Side-chain substitutions in a minibinder against an archaeal DUF86 protein

The target, a DUF86 domain-containing protein from Archaeoglobales, or possibly one domain of it: MRESIKLYQHSERLKSEIMIGVRLVKALESLRDEEFDGGSKIVSEFFSALNVEVGIAYNSTKDERFREVYEIFSDVDPVEIDSTMEKLRRAMIIIANCALDAYEDLQRAGLFK

The starting design, a minibinder of 77 residues: PTEEDKKLIEKALEIIEKIEKAKPEDRQPYVDQVIRLIAKLSPDAAKDFFFLLLLQHPGLDKSPAREILRAVQAREQ

Here is the predicted structure of the unmutated complex.
């Protein structure tokens, strides 16, 4: 029960954060030259912060799927727009599975209607 | 993704809107229709569809989302 609550909370938070990452990468894609270079450094800091949150989720739940996401984000280079979007897609599908598993566990326990 | 995949994804996303608007008891035929469209997609296009689904429809109920994800993952076999 308490473990499923942690899994749900971390998964839903990370889902929202990945969606923010998508918006940032799309914004970066629209920039050129020096603005793109500066933007890429800012987006890189976002991914660094995101991966700290992934690590916290792993340490809190011990769910190996968070370790998998941690590895996906460990080598993000935001300059590589298409590669970065693919990493966001791969991570999102993993996190969605986590969120749905946790939701269904909590639903069976009577915490959701 | 092929042009056919893009058209199928567009159609599937339109049906997601119908799922969101339908009463829970009326939504299953639309969910089934999405699943049939997913079966026509390449594995990568199915994953693209699901990613777009989450981005455009983050409030979709968990039950239809689970059924749809299951269908997407079935394309991996």
């Amino acid at each position: 029960m308490r473990e499923s609550i942690k899994l749900y909370q971390h998964s839903e938070r990370l889902k929202s954060e990945i969606m923010i990452g998508v918006r940032l990468v799309k914004a970066l894609e629209s920039l050129r030259d020096e603005e793109f270079d500066g933007g890429s450094k800012i987006v890189s800091e976002f991914f660094s912060a995101l991966n700290v949150e992934v690590g916290i989720a792993y340490n809190s739940t011990k769910d190996e799927r968070f370790r998998e996401v941690y590895e996906i984000f460990s080598d993000v280079d935001p300059v590589e727009i298409d590669s970065t979007m693919e990493k966001l897609r791969r991570a999102m599908i993993i996190i969605a599975n986590c969120a749905l598993d946790a939701y269904e566990d909590l639903q069976r326990a009577g915490l959701f209607k | 993704p092929t042009e056919e995949d893009k058209k199928l994804i567009e159609k599937a996303l339109e049906i997601i809107e119908k799922i969101e608007k339908a009463k829970p008891e009326d939504r299953q035929p639309y969910v089934d229709q999405v699943i049939r469209l997913i079966a026509k997609l390449s594995p990568d296009a199915a994953k693209d569809f699901f990613f777009l689904l989450l981005l455009q429809h983050p409030g979709l109920d968990k039950s239809p989302a689970r059924e749809i994800l299951r269908a997407v993952q079935a394309r991996e076999q």

The site was helical, and the binder met it mainly with helices 3 and 4. On helix 3, F50, F51, L54 and L55 covered a largely nonpolar patch formed by target M19, V22, L88, M92 and A96, while D44, K47 and D48 gathered around target R89. Binder P58, in the following loop, rested on target M19. On helix 4, K62 formed a salt bridge with target E12, and R66 and L69 lay beside target L100.

All structures and binding outcomes described here were predicted computationally, and none was measured in an assay. Each candidate was made from, and compared with, the best design at that point, termed the parent. Substitutions always refer to the binder.

The first candidate, K7->R, changed a helix 1 lysine that had no stable contact with the target. After this substitution, the binder showed parity with the parent in predicted affinity. The arginine kept the positive charge and likewise stayed clear of the target.

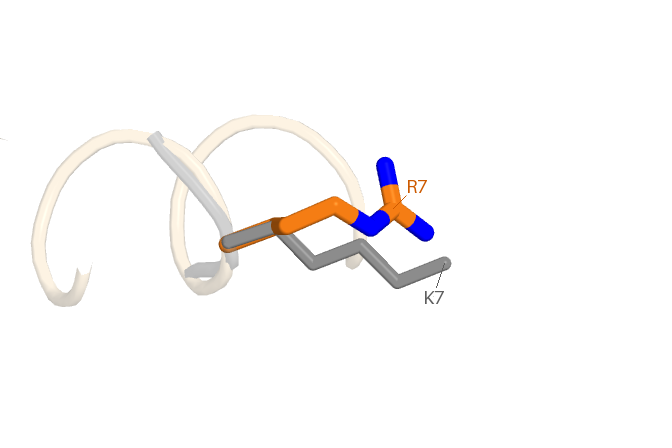
K7->R, with no target residue near enough to draw; close-ups show the old side chain in gray, the new one in orange and any target residues in blue. Each close-up shows one of several predicted models, with close polar atoms joined by dashes; the discussion ignores those that don't recur across predictions.

L54->D replaced a helix 3 leucine that lay against target M92. The modelled interface was far poorer than the parent's, and the candidate could not be placed on the target with confidence. A carboxylate is costly to remove from water, and a methionine offers it no compensating charge, which probably explained the loss.

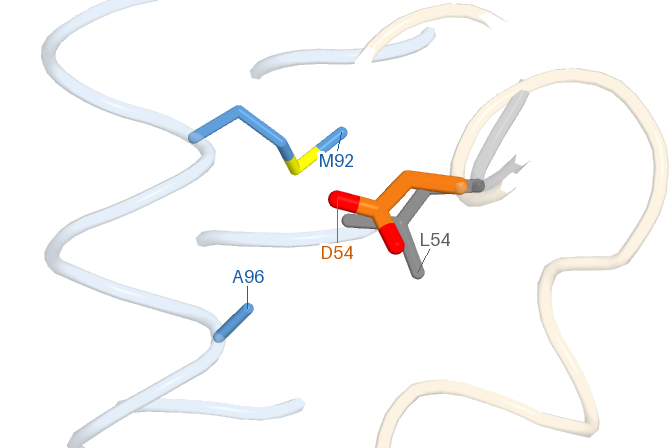
L54->D laid onto the parent's pose, with target M92 and A96.

E14->A/H57->F altered helix 1 and the loop after helix 3, where neither original residue held a lasting contact with the target. The pair sharply reduced predicted binding, leaving no reliable pose. The contacts did not explain this, and neither substitution was tested alone.

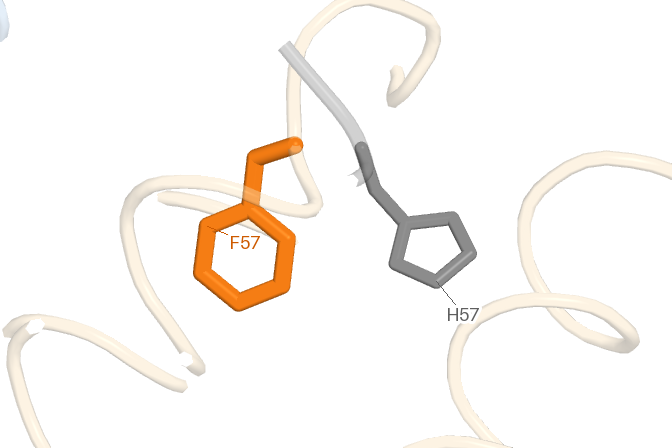
H57->F laid onto the parent's pose, with no target residue in range.

L55->I/R66->W involved both contacting helices. L55 packed against target M19 and V22, while R66 formed salt bridges with target D101 and E104, hydrogen-bonded to N97 and lay along L100. A large loss in affinity was predicted, and no dependable binding mode emerged. Tryptophan cannot pair with acids as arginine does, and the β-branched isoleucine may have fitted the patch or the helix less well than leucine. Either or both could have been responsible.

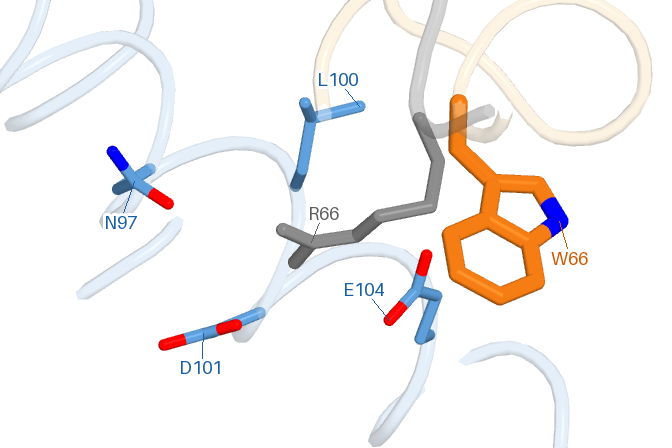
R66->W laid onto the parent's pose, with target N97, L100, D101 and E104.

Q73->N shortened a helix 4 side chain that only grazed target N97. The computed interface was about as favorable as the parent's. N73 hydrogen-bonded to N97, and binder F50, R66 and L69 gained packing against target I93, Y103 and A96, respectively. Binder K47 and K62 no longer lay close to the like charges of target R89 and K15, but P58 lost its contact with target M19. These rearrangements brought no evident net benefit, and the starting design remained the parent.

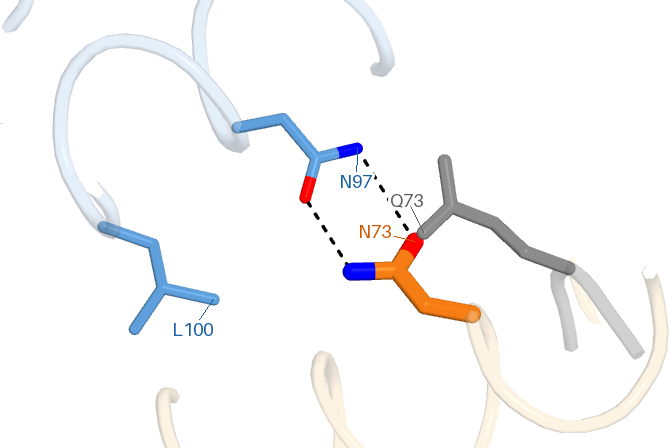
Q73->N, with target N97 and L100.

R70->N exchanged a helix 4 arginine that made no persistent contact with the target. Its effect was to strengthen predicted binding, and the candidate became the new parent. N70 did not engage the target either, so the contacts offered no explanation. An indirect effect on the charge or conformation of helix 4 was possible.

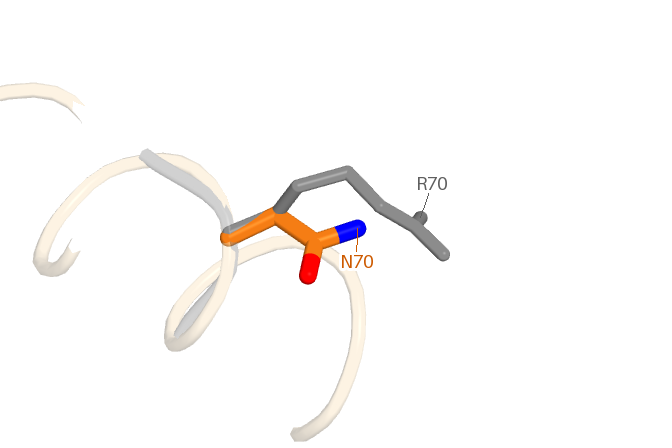
R70->N, with no target residue close enough to appear.

K7->R was then tried on this parent, in which the lysine still lay away from the target. Predicted affinity was again on a par with the parent's. R7 found no partner, and the substitution was not kept.

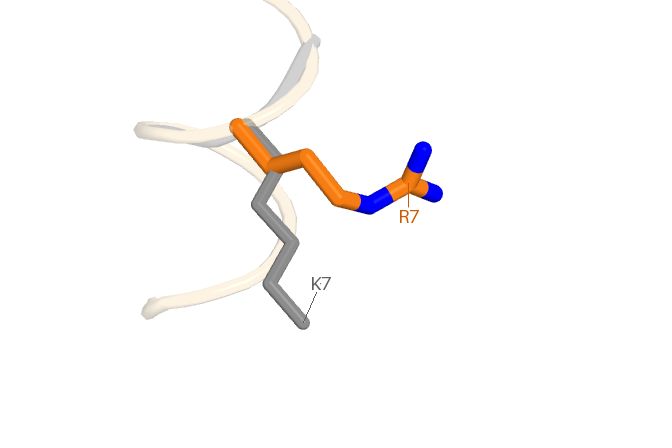
K7->R, with no target residue within drawing range.

K47->A/A65->Q shortened one side chain and lengthened another. On helix 3, K47 packed against target R89 and I93, bringing its positive charge near that of the arginine; on helix 4, A65 only brushed target L100. The modelled interface was better than the parent's, and both substitutions were carried forward alongside N70. A47 still touched R89, though no longer I93, and Q65 packed against L100. Relief of charge repulsion and fuller coverage of the leucine were both plausible causes, but their contributions were not separated.

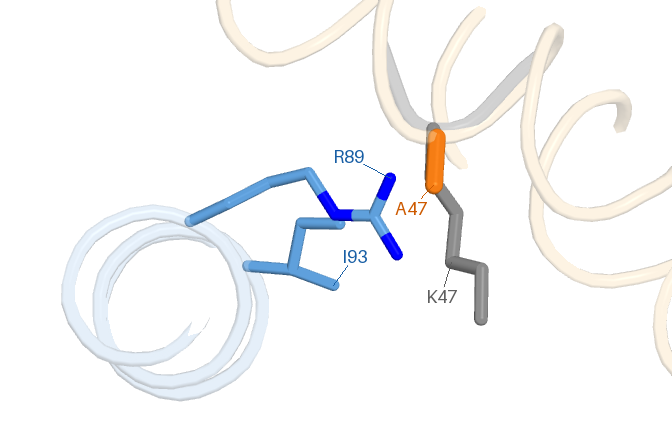
K47->A, with target R89 and I93.

E10->D/R36->A changed residues in helices 1 and 2, neither in regular contact with the target. Together they left predicted binding essentially as it was. The new residues also lay outside the interface, where a shorter acid and one less positive charge apparently mattered little.

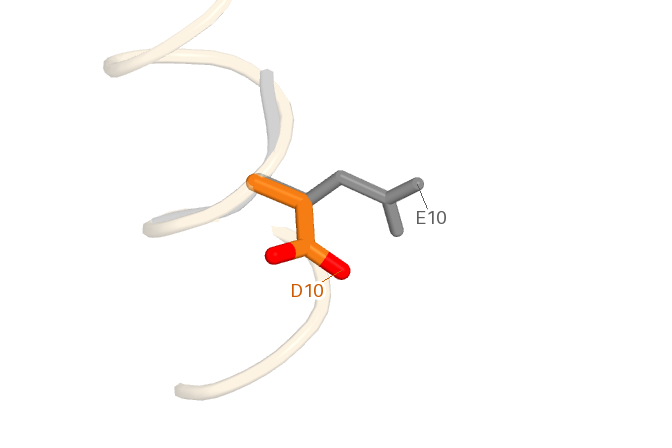
E10->D, with no target residue near enough to show.

E4->R reversed a charge near the start of helix 1, at a position with no sustained target contact. The binder was predicted to have much the same affinity as its parent. R4 did not engage the target, and was probably too remote for its charge to count.

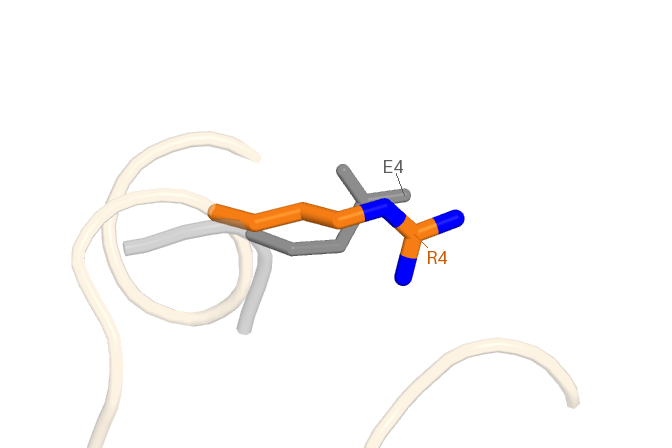
E4->R, with no target residue in range.

E3->P/L53->A replaced residues in helices 1 and 3, both without a stable partner on the target. The computed interface was roughly equal to the parent's. Neither new residue made a contact, although binder F50 gained packing against target I93. Proline is usually tolerated in the first turn of a helix, and position 53, unlike its neighbor 54, seemed to have little role in covering the target.

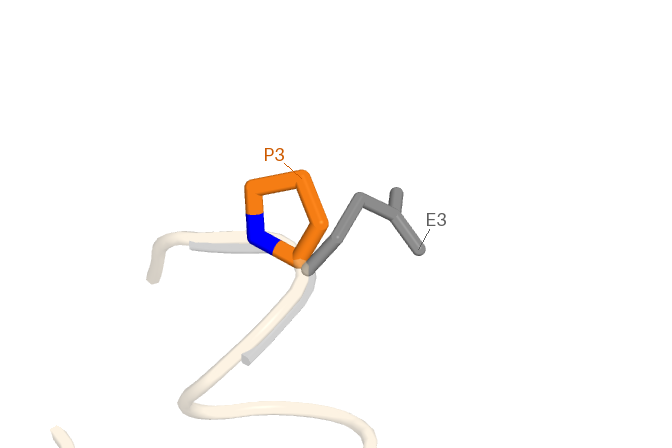
E3->P, with no target residue close enough to draw.

L69->T altered the helix 4 leucine that packed against target N97 and L100. It greatly weakened predicted binding. T69 still touched L100 but no longer N97. On helix 3, F50 gained contact with target I93, while D44 lost its salt bridge to target R89 and both A47 and D48 lost their packing against it. Threonine is shorter, more polar and less suited to a helix than leucine, and these distant changes suggested that it had disturbed the seating of the binder as a whole.

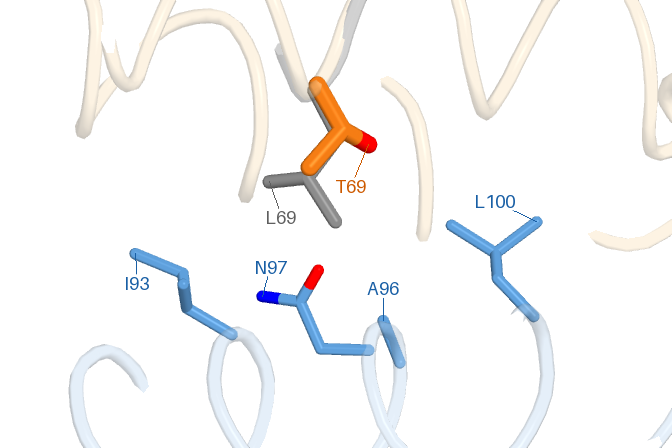
L69->T, with target I93, A96, N97 and L100.

A12->S/R36->A changed helix 1 and helix 2 residues that had no lasting hold on the target. The candidate showed neither a clear gain nor a clear loss in predicted affinity. Binder S12 and A36 stayed out of the interface, and the added hydroxyl appeared to be tolerated.

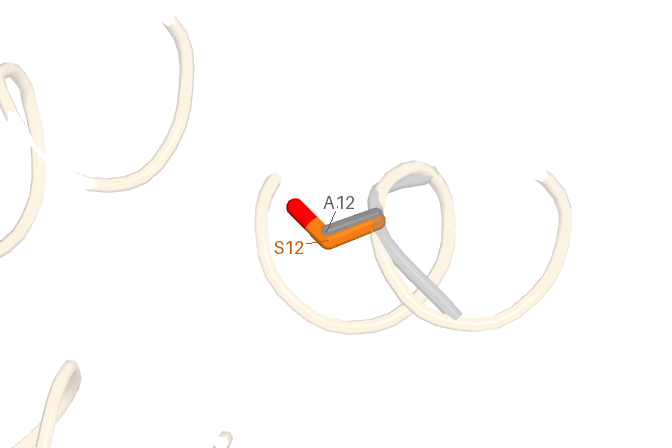
A12->S, with no target residue near enough to appear.

R36->A was next made alone, removing the same non-contacting arginine from helix 2. The modelled interface was comparable to the parent's, and A36 made no contact. This suggested that the earlier pairs containing it had not concealed large, opposing effects.

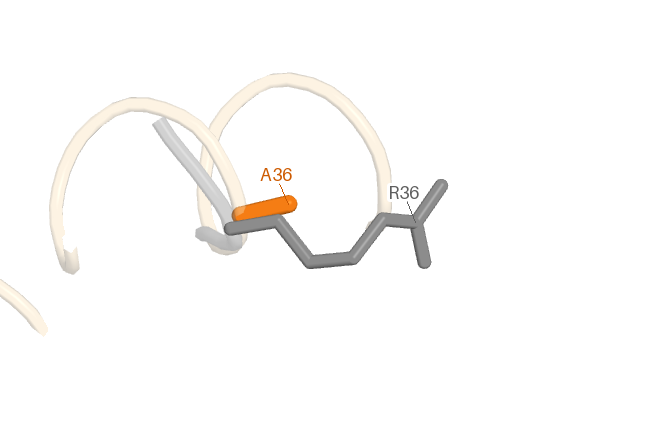
R36->A, with no target residue within drawing range.

D48->E/L54->A changed two interface positions on helix 3. D48 packed against target R89 and formed a salt bridge with it, while L54 rested on target M92. The pair left predicted binding about where it had been, and was not retained. E48 made only glancing contact with R89, so that salt bridge appeared dispensable in this combination, whereas A54 still packed against M92. Set beside L54->D, the result suggested that position 54 could accept a much smaller nonpolar side chain, but not an acidic one.

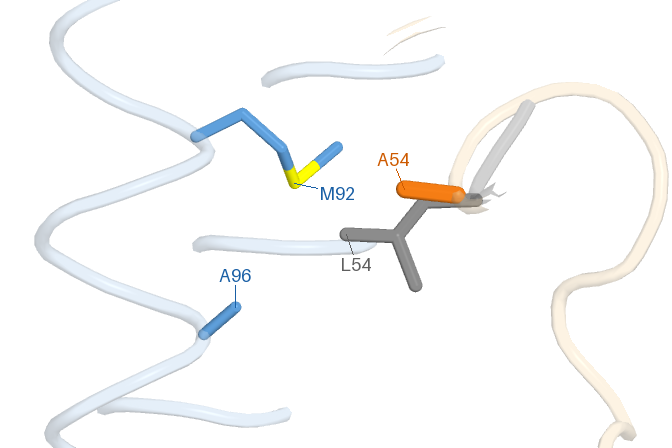
L54->A, with target M92 and A96.

I16->V trimmed a helix 1 residue with no steady contact to the target. Predicted affinity remained level with the parent's. V16 also lay away from the target, and the binder evidently accommodated the loss of a methylene group.

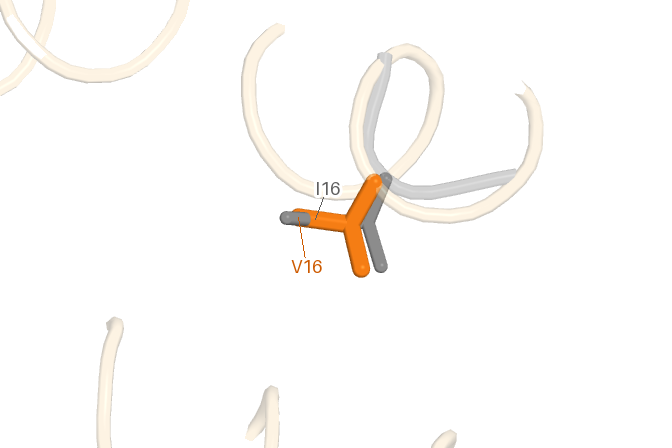
I16->V, with no target residue close enough to show.

The best design overall therefore carried K47->A/A65->Q/R70->N. It was predicted to bind better than the starting design, and its interface was modelled with confidence.

Its sequence was: PTEEDKKLIEKALEIIEKIEKAKPEDRQPYVDQVIRLIAKLSPDAAADFFFLLLLQHPGLDKSPQREILNAVQAREQ

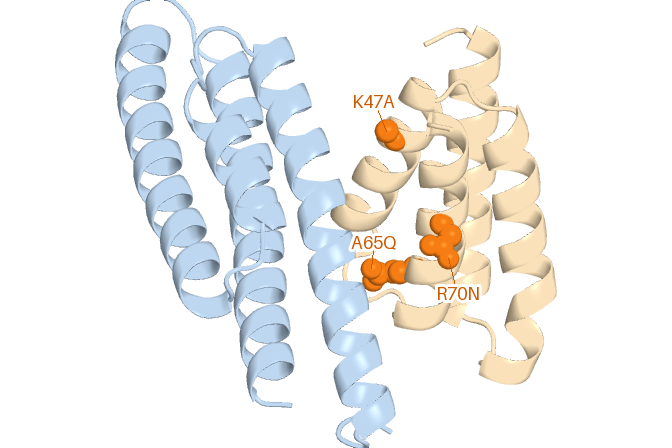
The final complex, with the target in pale blue, the binder in pale orange and the side chains that differ from the start as orange spheres.

Taken together, the predictions favored nonpolar side chains from helix 3 over the target's hydrophobic patch. Binder F51 lay against target V22, L88, R89 and M92, F50 against A96, and L55 against M19 and V22, although none of these was varied alone. Position 54, facing target M92, accepted leucine or, in a paired change, alanine. Around target R89, the best design combined the acids D44 and D48 with a small, neutral residue at 47.

On helix 4, the predictions favored leucine at 69 against target N97 and L100. The best design also had Q65 on L100, and the basic K62 and R66 facing target E12, D101 and E104. Asparagine was preferred to arginine at 70 for no visible reason, and most substitutions in helices 1 and 2 made little difference. The changes to avoid, according to the predictions, were aspartate at 54, threonine at 69, and the pairs L55->I/R66->W and E14->A/H57->F, the latter showing that residues without target contacts were not always free to vary.